Redesigning a nanobody against a colicin D immunity domain protein

The target was a protein from Mycobacteriales containing a colicin D immunity protein domain. Its site was mostly helical, with exposed hydrophobic side chains among charged ones.

Target sequence: MTHQNNAEPQGLTLYEDILRRFISGEIDAPTFESEYLTTFKSEKTRFGPPVFDLLDALFADVDDYVADAQLRAEAGGLDDEQLRQRASATYRRLFTER

Starting binder, a 123-residue nanobody: QVQLQESGGGLVQPGGSLRLSCAASGFTFRSSAMSWVRQAPGEGREWVSDISRRGKFTFYADSVKGRFTIARDNVKNTLYLLMDSLKSDDTAVYYCARRRDFYPEPLDNIDHWGQGTQVTVSS

Folding the sequences together gives this model.
């Protein structure tokens, strides 16, 4: 037995679903923002540092997302594709990379 | 030099309201998540609320949900806590705090604390 995956808390399963649907294009960036926030705000699990750091970094990216191009040109921030790239990297590290 | 200076505390009757302010200087305020934390006499520090860098996301302890509102003004470099429906249990010193991370609640990721402002709720 080389590795035992931790039993995933219900909250981490929800993150997998949200991320996969955004990466695939099933949901758009504003919908992803809303669902990520809802899941993050209701999170009861105390994840260890590797998982915590990844979720925290992605939350910072979601906060930095600015849907309106004119506002983004004035104030900076991520666009839809940049956010999707950040989500894809997070998904890889949480669910496919070891 | 990072400075966080709270103000707006005072004596208020139960059911009353206060607005706390925190003037921030010495760092790029808009790049940090911020917290309010309180400490009642003889007790440990209790997390109250967090706000994300842009203010899009806010988080509250269960004990204050629906009564307190955190806000920030990134132009004026000021953090706020609007407190409504105050109770005697809200009596505490309230601290403005800067977070290293963006994940809400844990106090061990706070890297700077203000001086605190006293809020006293008494009939």
């Amino acid at each position: 037995m080389t590795h035992q995956n931790n039993a995933e808390p219900q909250g981490l399963t929800l993150y997998e679903d949200i991320l996969r649907r955004f990466i695939s294009g099933e949901i758009d960036a504003p919908t992803f923002e809303s669902e990520y926030l809802t899941t993050f705000k209701s999170e009861k699990t105390r994840f260890g540092p590797p998982v915590f750091d990844l979720l925290d970094a992605l939350f910072a990216d979601v906060d930095d997302y600015v849907a309106d191009a004119q506002l983004r040109a004035e104030a900076g921030g991520l666009d839809d594709e940049q956010l999707r790239q950040r989500a894809s990297a997070t998904y890889r590290r949480l669910f496919t990379e070891r | 030099q990072v400075q966080l200076q709270e103000s707006g505390g005072g004596l208020v009757q139960p059911g009353g309201s206060l607005r706390l302010s925190c003037a921030a200087s010495g760092f790029t305020f808009r790049s940090s998540a911020m917290s309010w934390v309180r400490q009642a006499p003889g007790e440990g520090r209790e997390w109250v609320s967090d706000i994300s860098r842009r203010g899009k996301f806010t988080f509250y302890a269960d004990s204050v949900k629906g009564r307190f509102t955190i806000a920030r003004d990134n132009v004026k470099n000021t953090l706020y806590l609007l407190m409504d429906s105050l109770k005697s249990d809200d009596t505490a010193v309230y601290y403005c705090a800067r977070r290293r991370d963006f994940y809400p609640e844990p106090l061990d990721n706070i890297d700077h604390w203000g001086q605190g402002t006293q809020v006293t709720v008494s009939s």

All structures and changes in binding were computed, not measured in the lab. Numbering runs sequentially along each chain rather than following an antibody scheme.

In the starting model, the binder's CDR2 gathered around target Asp63, with hydrogen bonds from Ser52 and the backbones of Arg53 and Arg54. Binder Lys56 paired with target Glu33, and binder Phe57 lay against target Leu37, Phe59 and Val62. CDR3 covered target Phe40, Phe52 and Asp56, with binder Glu105 reaching target Arg46. Each round began from the best design so far, the parent sequence.

Round 1 combined K56M, D101R and F102W, and was likely a setback for predicted binding. Binder Lys56 had bonded to target Glu33 and the backbone of Val62 and Tyr65, which methionine cannot do. Binder Asp101 and Phe102 had sat by target Asp56 and Phe59. The variant could not be placed reliably, so its new contacts were unknown, and the parent sequence stayed.

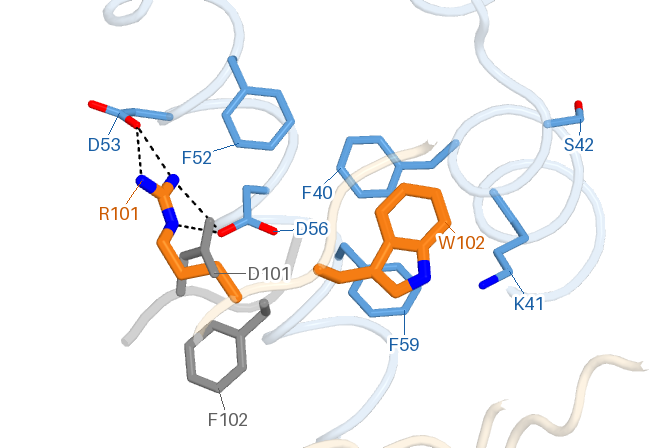
F102W and D101R near target Phe52, Asp56 and Phe59, with old side chains gray, new ones orange and target residues blue. Each close-up shows one of several predicted models, with close polar atoms joined by dashes; a bond that most other predictions lack is treated as absent in the text.

In round 2, K56R and F59Y in the binder's CDR2 were predicted to disfavor binding and were dropped. Both look conservative, yet no dependable pose emerged. Arginine's broad tip may fit poorly where lysine met target Glu33 and the nearby backbone. Alternatively, the added hydroxyl may have disturbed the ring that rested on target Phe40, Lys41 and Phe59.

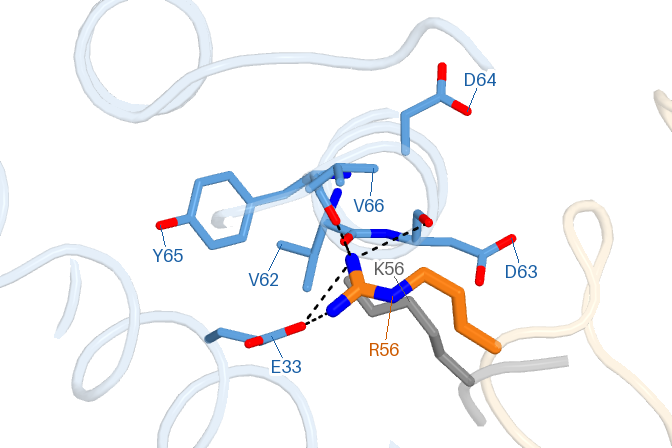
K56R beside target Glu33, Val62, Asp63 and Tyr65.

Round 3 brought R54K, D101N and Y103R, which seemed to help modelled binding and were carried forward. Binder Asp101 had been close to another carboxylate, target Asp56. Asparagine touched both that residue and Phe52 without the charge, plausibly relieving repulsion. Binder Lys54 preserved the salt bridge to target Asp64. Binder Arg103 stayed on target Phe52, but gave up tyrosine's contacts with Phe40 and Asp56 and approached the like charge of Arg46, so its own contribution was unclear.

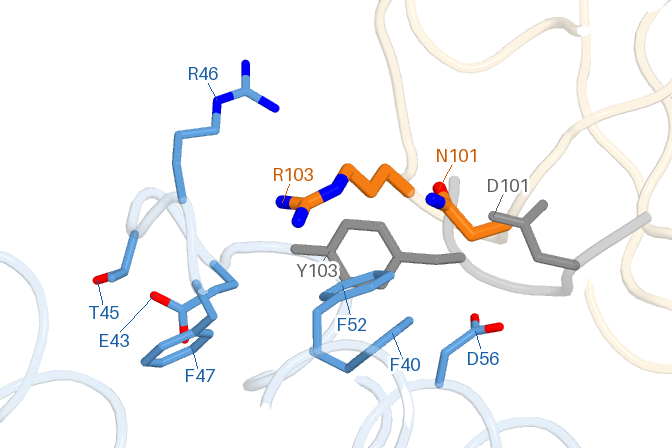
Y103R and D101N with target Arg46, Phe52 and Asp56.

S52N and K54D, in round 4, were likely a large setback for computed binding and were discarded. Binder Ser52 had hydrogen-bonded to target Asp63, and binder Lys54 had paired with Asp64. The new pose was uncertain, but an aspartate facing those acids should be repelled, and asparagine may have been too bulky for serine's place.

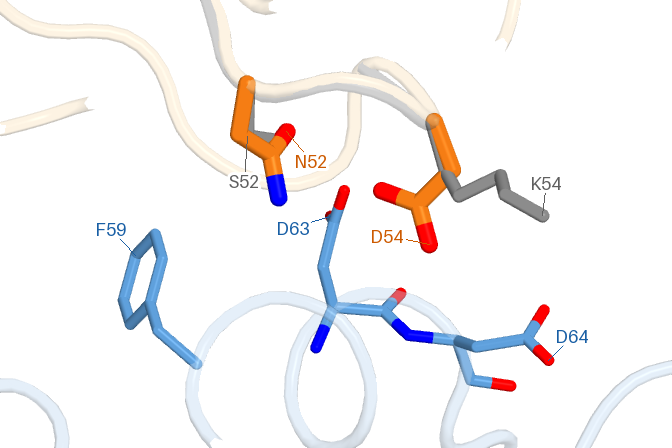
K54D and S52N laid onto the parent sequence's pose, near target Phe59, Asp63 and Asp64.

In round 5, F57L and N101V were predicted to disfavor binding and were not kept. Leucine still reached target Leu37 and Phe59 and picked up Lys41, but lost the ring's contacts with Val62 and Asp63. Valine made no lasting contact where asparagine had met target Phe52 and Asp56. The binder also shifted, losing the bond from its Phe102 backbone to target Asp56.

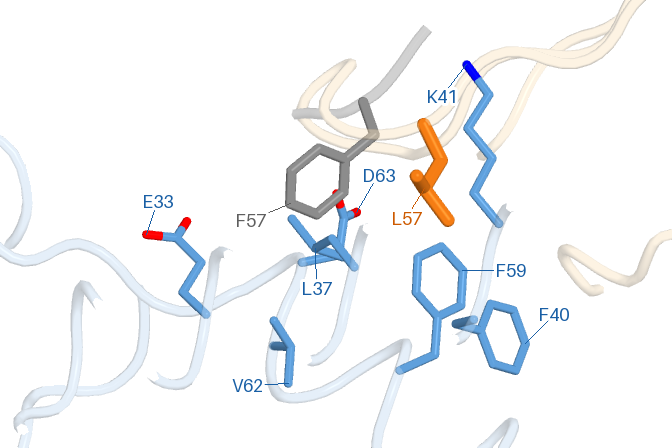
F57L among target Leu37, Lys41, Phe59 and Val62.

Round 6 tried S31D and R53Q, which seemed to help predicted binding and joined the parent sequence. The contacts did not readily explain this. Binder position 31 had no steady partner before or after. Glutamine kept the backbone bond to target Asp63 while surrendering arginine's salt bridge to Asp56 and contact with Ala60. Elsewhere, binder Arg103 gained a hydrogen bond to the backbone of target Phe47, and binder Lys54 lost its bridge to Asp64.

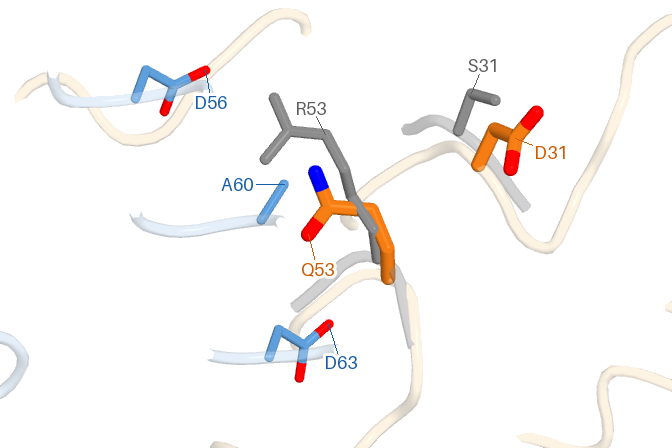
R53Q and S31D, shown with target Asp56, Ala60 and Asp63.

S52K, K56L and R103W, in round 7, were likely a major setback for modelled binding and were rejected. Each substitution replaced a hydrogen-bonding residue: serine at target Asp63, lysine at the Val62 and Tyr65 backbone, and arginine at the Phe47 backbone. Leucine also cannot pair with target Glu33. Without a trustworthy pose, these remained only possible causes.

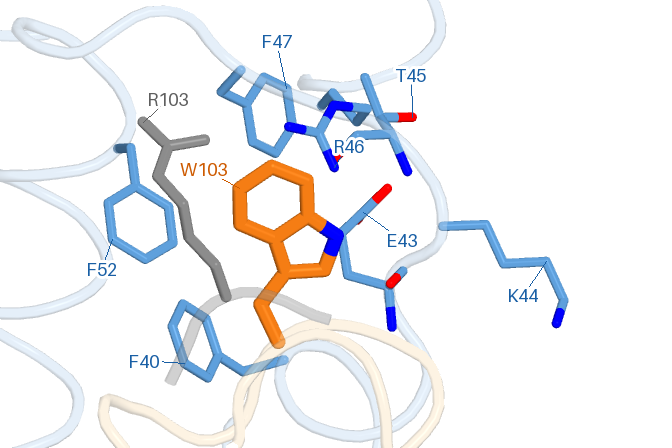
R103W near target Phe40, Arg46, Phe47 and Phe52.

In round 8, S52G and F102Y were computed to disfavor binding strongly, leaving the parent sequence in place. Glycine removed the hydroxyl that had bonded to target Asp63, while tyrosine added one to a ring lying against target Phe40 and Phe59. Either could have been costly, and the variant's placement was too uncertain to say more.

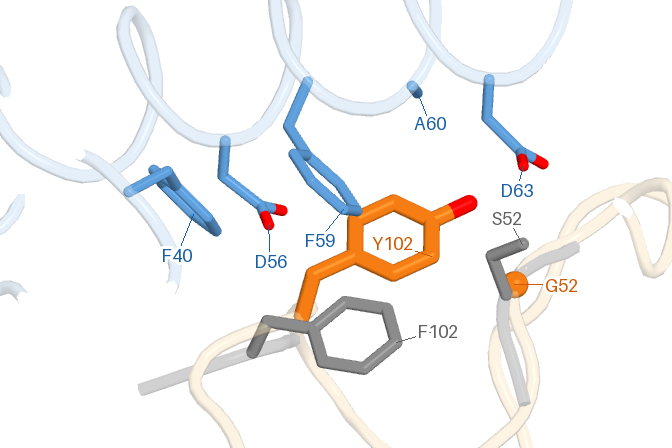
F102Y and S52G with target Phe40, Asp56, Phe59 and Asp63.

Round 9 paired K56Y with N101L, which seemed to hurt predicted binding badly, and neither was retained. No convincing complex was found. Tyrosine could not reproduce lysine's salt bridge to target Glu33, a plausible reason for the loss. Whether leucine kept asparagine's contact with target Phe52 was unknown.

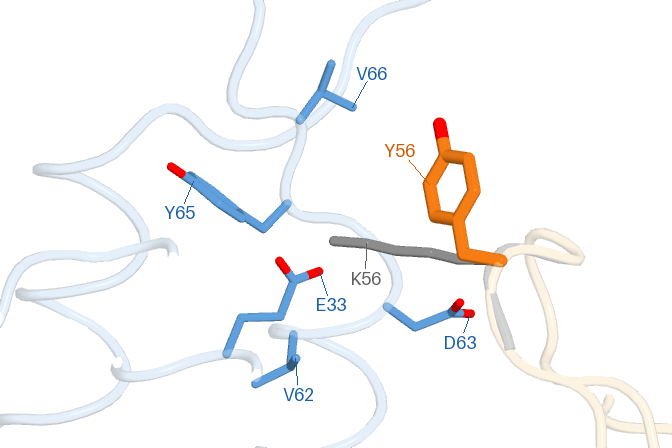
K56Y superposed on the parent sequence's pose, beside target Glu33, Val62 and Tyr65.

S52T and F102M, in round 10, were likely an improvement in computed binding, and both were adopted. Threonine kept serine's hydrogen bond to target Asp63 and added contact with Phe59, as its extra methyl group might allow. Methionine, flexible but still hydrophobic, preserved the packing against target Phe40 and Phe59 and the backbone bond to Asp56. Binder Pro104 now met target Lys41, and binder Asp108 paired with Arg46. Against that, binder Arg103 again neared Arg46, and the Phe59 residues of binder and target parted.

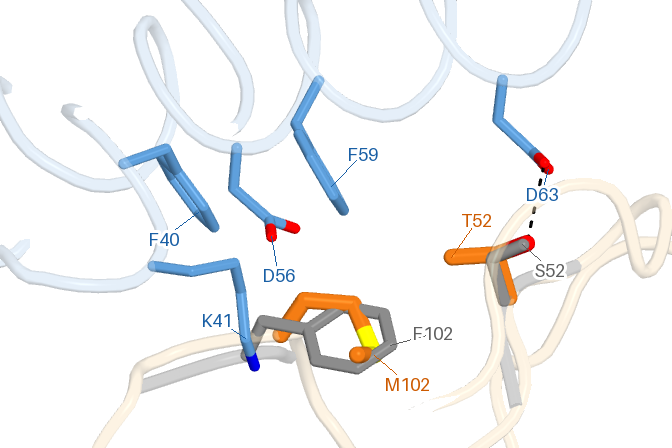
F102M and S52T beside target Phe40, Asp56, Phe59 and Asp63.

In round 11, A33P and R100K were predicted to favor binding and entered the parent sequence. Neither alanine nor proline consistently touched the target, and lysine only grazed target Asp56, as arginine had. An effect on loop shape is conceivable, but the contacts offered no explanation.

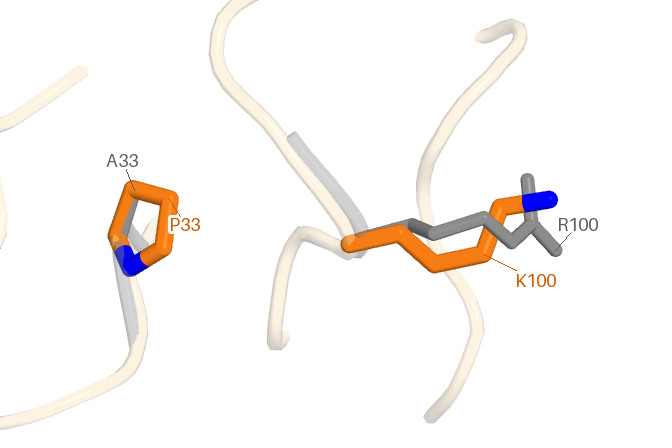
R100K and A33P, with no target residue near enough to be drawn.

Round 12 introduced G55N, F57Y and R103L, which seemed to hurt modelled binding considerably and were set aside. Asparagine, like glycine, merely brushed target Asp63. Tyrosine gained a hydrogen bond to target Glu33 but left Phe59, while leucine lay on target Phe40 and Phe52 without arginine's bond to Phe47. Binder Met102 came off target Phe40, though its backbone bonded to Lys41. The new polar contacts apparently did not repay what was lost.

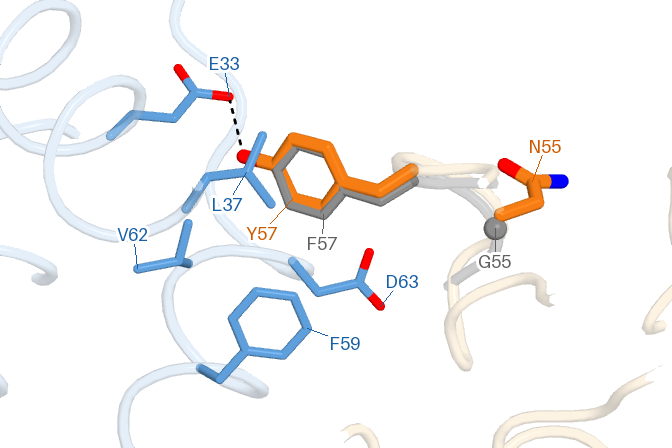
F57Y and G55N near target Glu33, Leu37, Phe59 and Asp63.

F57M, R103Y and P104N, in round 13, were likely a severe setback for predicted binding and went no further. Of the target surface that binder Phe57 had covered, methionine retained only Leu37. Tyrosine and asparagine bonded to the target backbone at Thr45 and Glu43, respectively, but the earlier contacts with Phe47 and Lys41 at those positions disappeared. Binder Met102 again left target Phe40. Engaging the target's loop may have been a poor trade for hydrophobic packing on its helices.

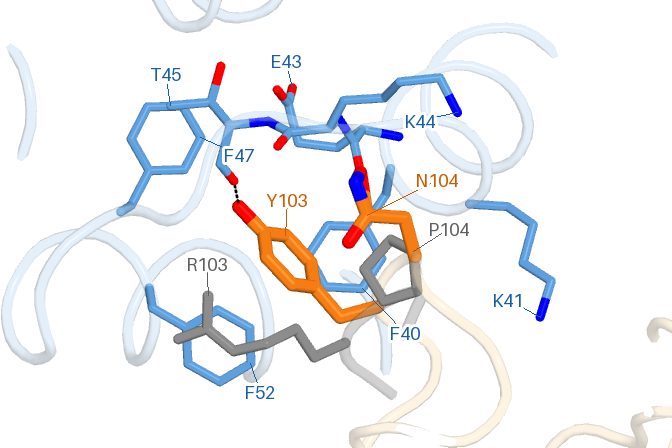
R103Y and P104N with target Phe40, Glu43, Thr45 and Phe52.

In round 14, K54R, M102Q and R103E were predicted to disfavor binding heavily, so the parent sequence stood. Arginine restored the salt bridge to target Asp64. Glutamine kept methionine's contacts, but set a polar amide against target Phe40 and Phe59, probably a poor match. Glutamate lost the bond to target Phe47 and only skimmed Phe40, Phe52 and Asp56. Reversing that charge produced no salt bridge with target Arg46.

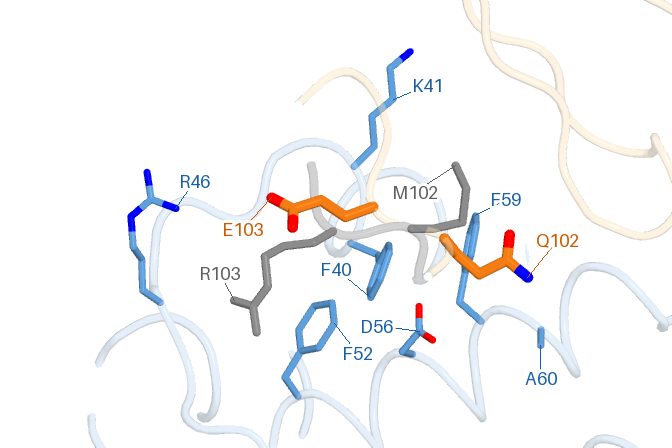
M102Q and R103E among target Phe40, Arg46, Phe52 and Asp56.

Round 15 tested Q53I, M102Y and E105W, which seemed to hurt computed binding greatly and were dropped. Isoleucine preserved the backbone bond to target Asp63. Tyrosine kept methionine's partners and also bonded to Asp63, perhaps intruding on CDR2, since binder Lys56 lost its backbone bond to that residue and binder Phe57 left target Phe59. Tryptophan rested on target Glu43 and Lys44, forfeiting glutamate's salt bridge to Arg46.

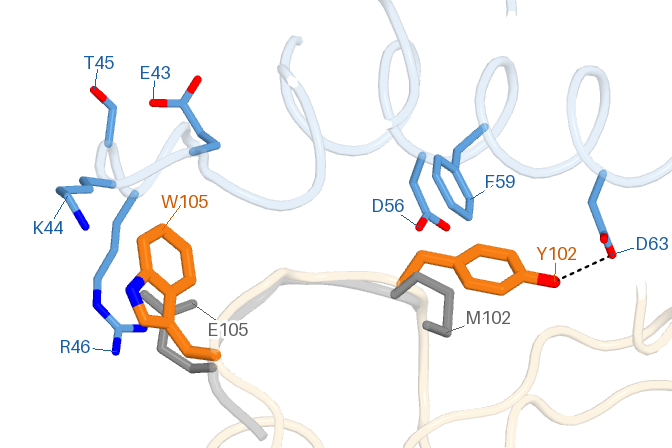
M102Y and E105W near target Glu43, Arg46, Phe59 and Asp63.

P104I and E105G, in round 16, were likely a large setback for modelled binding and were not adopted. Isoleucine kept proline's contact with target Lys41 and added a backbone bond to Arg46, but glycine offered nothing in place of glutamate's salt bridge to that arginine. The missing charge may have mattered, as may the flexibility that comes from losing a proline and gaining a glycine.

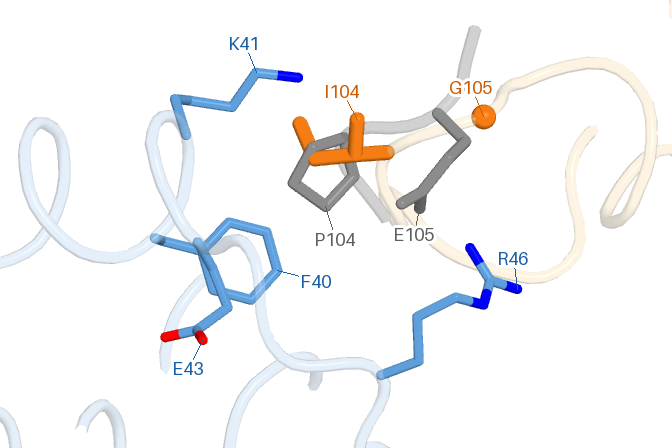
P104I and E105G beside target Lys41, Glu43 and Arg46.

In round 17, F57E, M102D and P104I were predicted to disfavor binding sharply and were rejected. Glutamate paired with target Lys41 but kept only Leu37 of the ring's former partners. Aspartate held methionine's place against target Phe40 and Phe59, now with a like charge beside Asp56, and isoleucine lost proline's contact with Lys41. Putting acids on this hydrophobic, acid-edged patch was probably expensive.

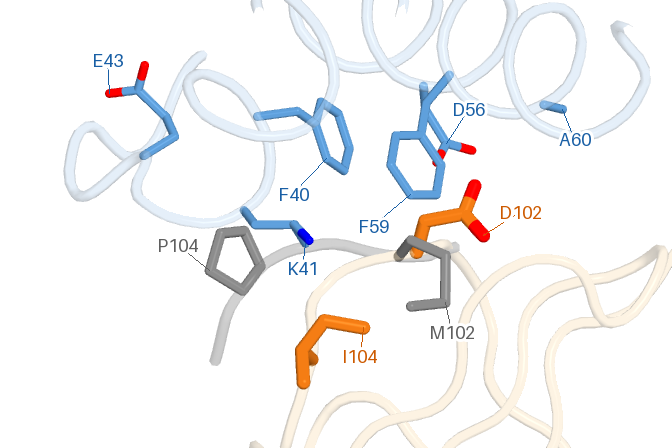
M102D and P104I with target Phe40, Lys41, Asp56 and Phe59.

The best design was therefore the one from round 11, carrying S31D, A33P, S52T, R53Q, R54K, R100K, D101N, F102M and Y103R. Its predicted binding was far better than that of the starting nanobody, and its interface was modelled with confidence.

Final sequence: QVQLQESGGGLVQPGGSLRLSCAASGFTFRDSPMSWVRQAPGEGREWVSDITQKGKFTFYADSVKGRFTIARDNVKNTLYLLMDSLKSDDTAVYYCARRKNMRPEPLDNIDHWGQGTQVTVSS

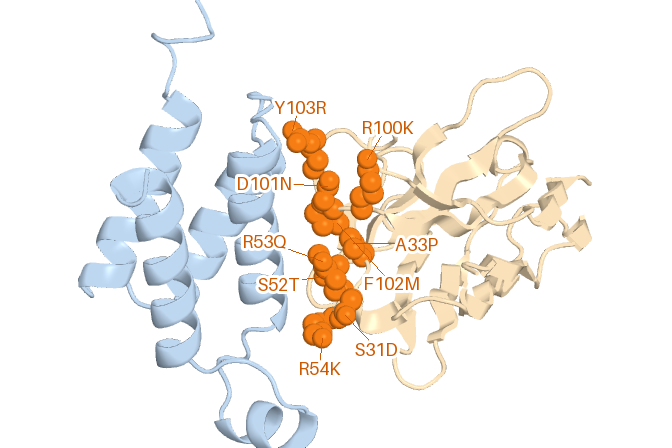
The whole final complex, with the target pale blue, the binder pale orange and side chains that differ from the start as orange spheres.

Because the substitutions always came in groups, the preference at any one position is an inference. In the binder's CDR2, the predictions favored a small hydroxyl side chain at 52, joining the backbone of 53, 54 and 56 around target Asp63. They favored lysine at 56 for target Glu33 and the Val62 and Tyr65 backbone, and phenylalanine at 57 to span target Leu37, Phe59 and Val62. Every variant that replaced either residue fared worse.

In CDR3, they favored a neutral amide at 101 beside target Asp56, methionine at 102 against Phe40 and Phe59, and arginine at 103 along Phe52 to the Phe47 backbone. Proline at 104 against target Lys41 and acids at 105 and 108 facing Arg46 completed the interface. The predictions argued against acids facing target Asp56, Asp63 or Asp64, against polar or larger aromatic side chains at binder position 102, and against giving up central hydrophobic packing for an extra hydrogen bond or salt bridge.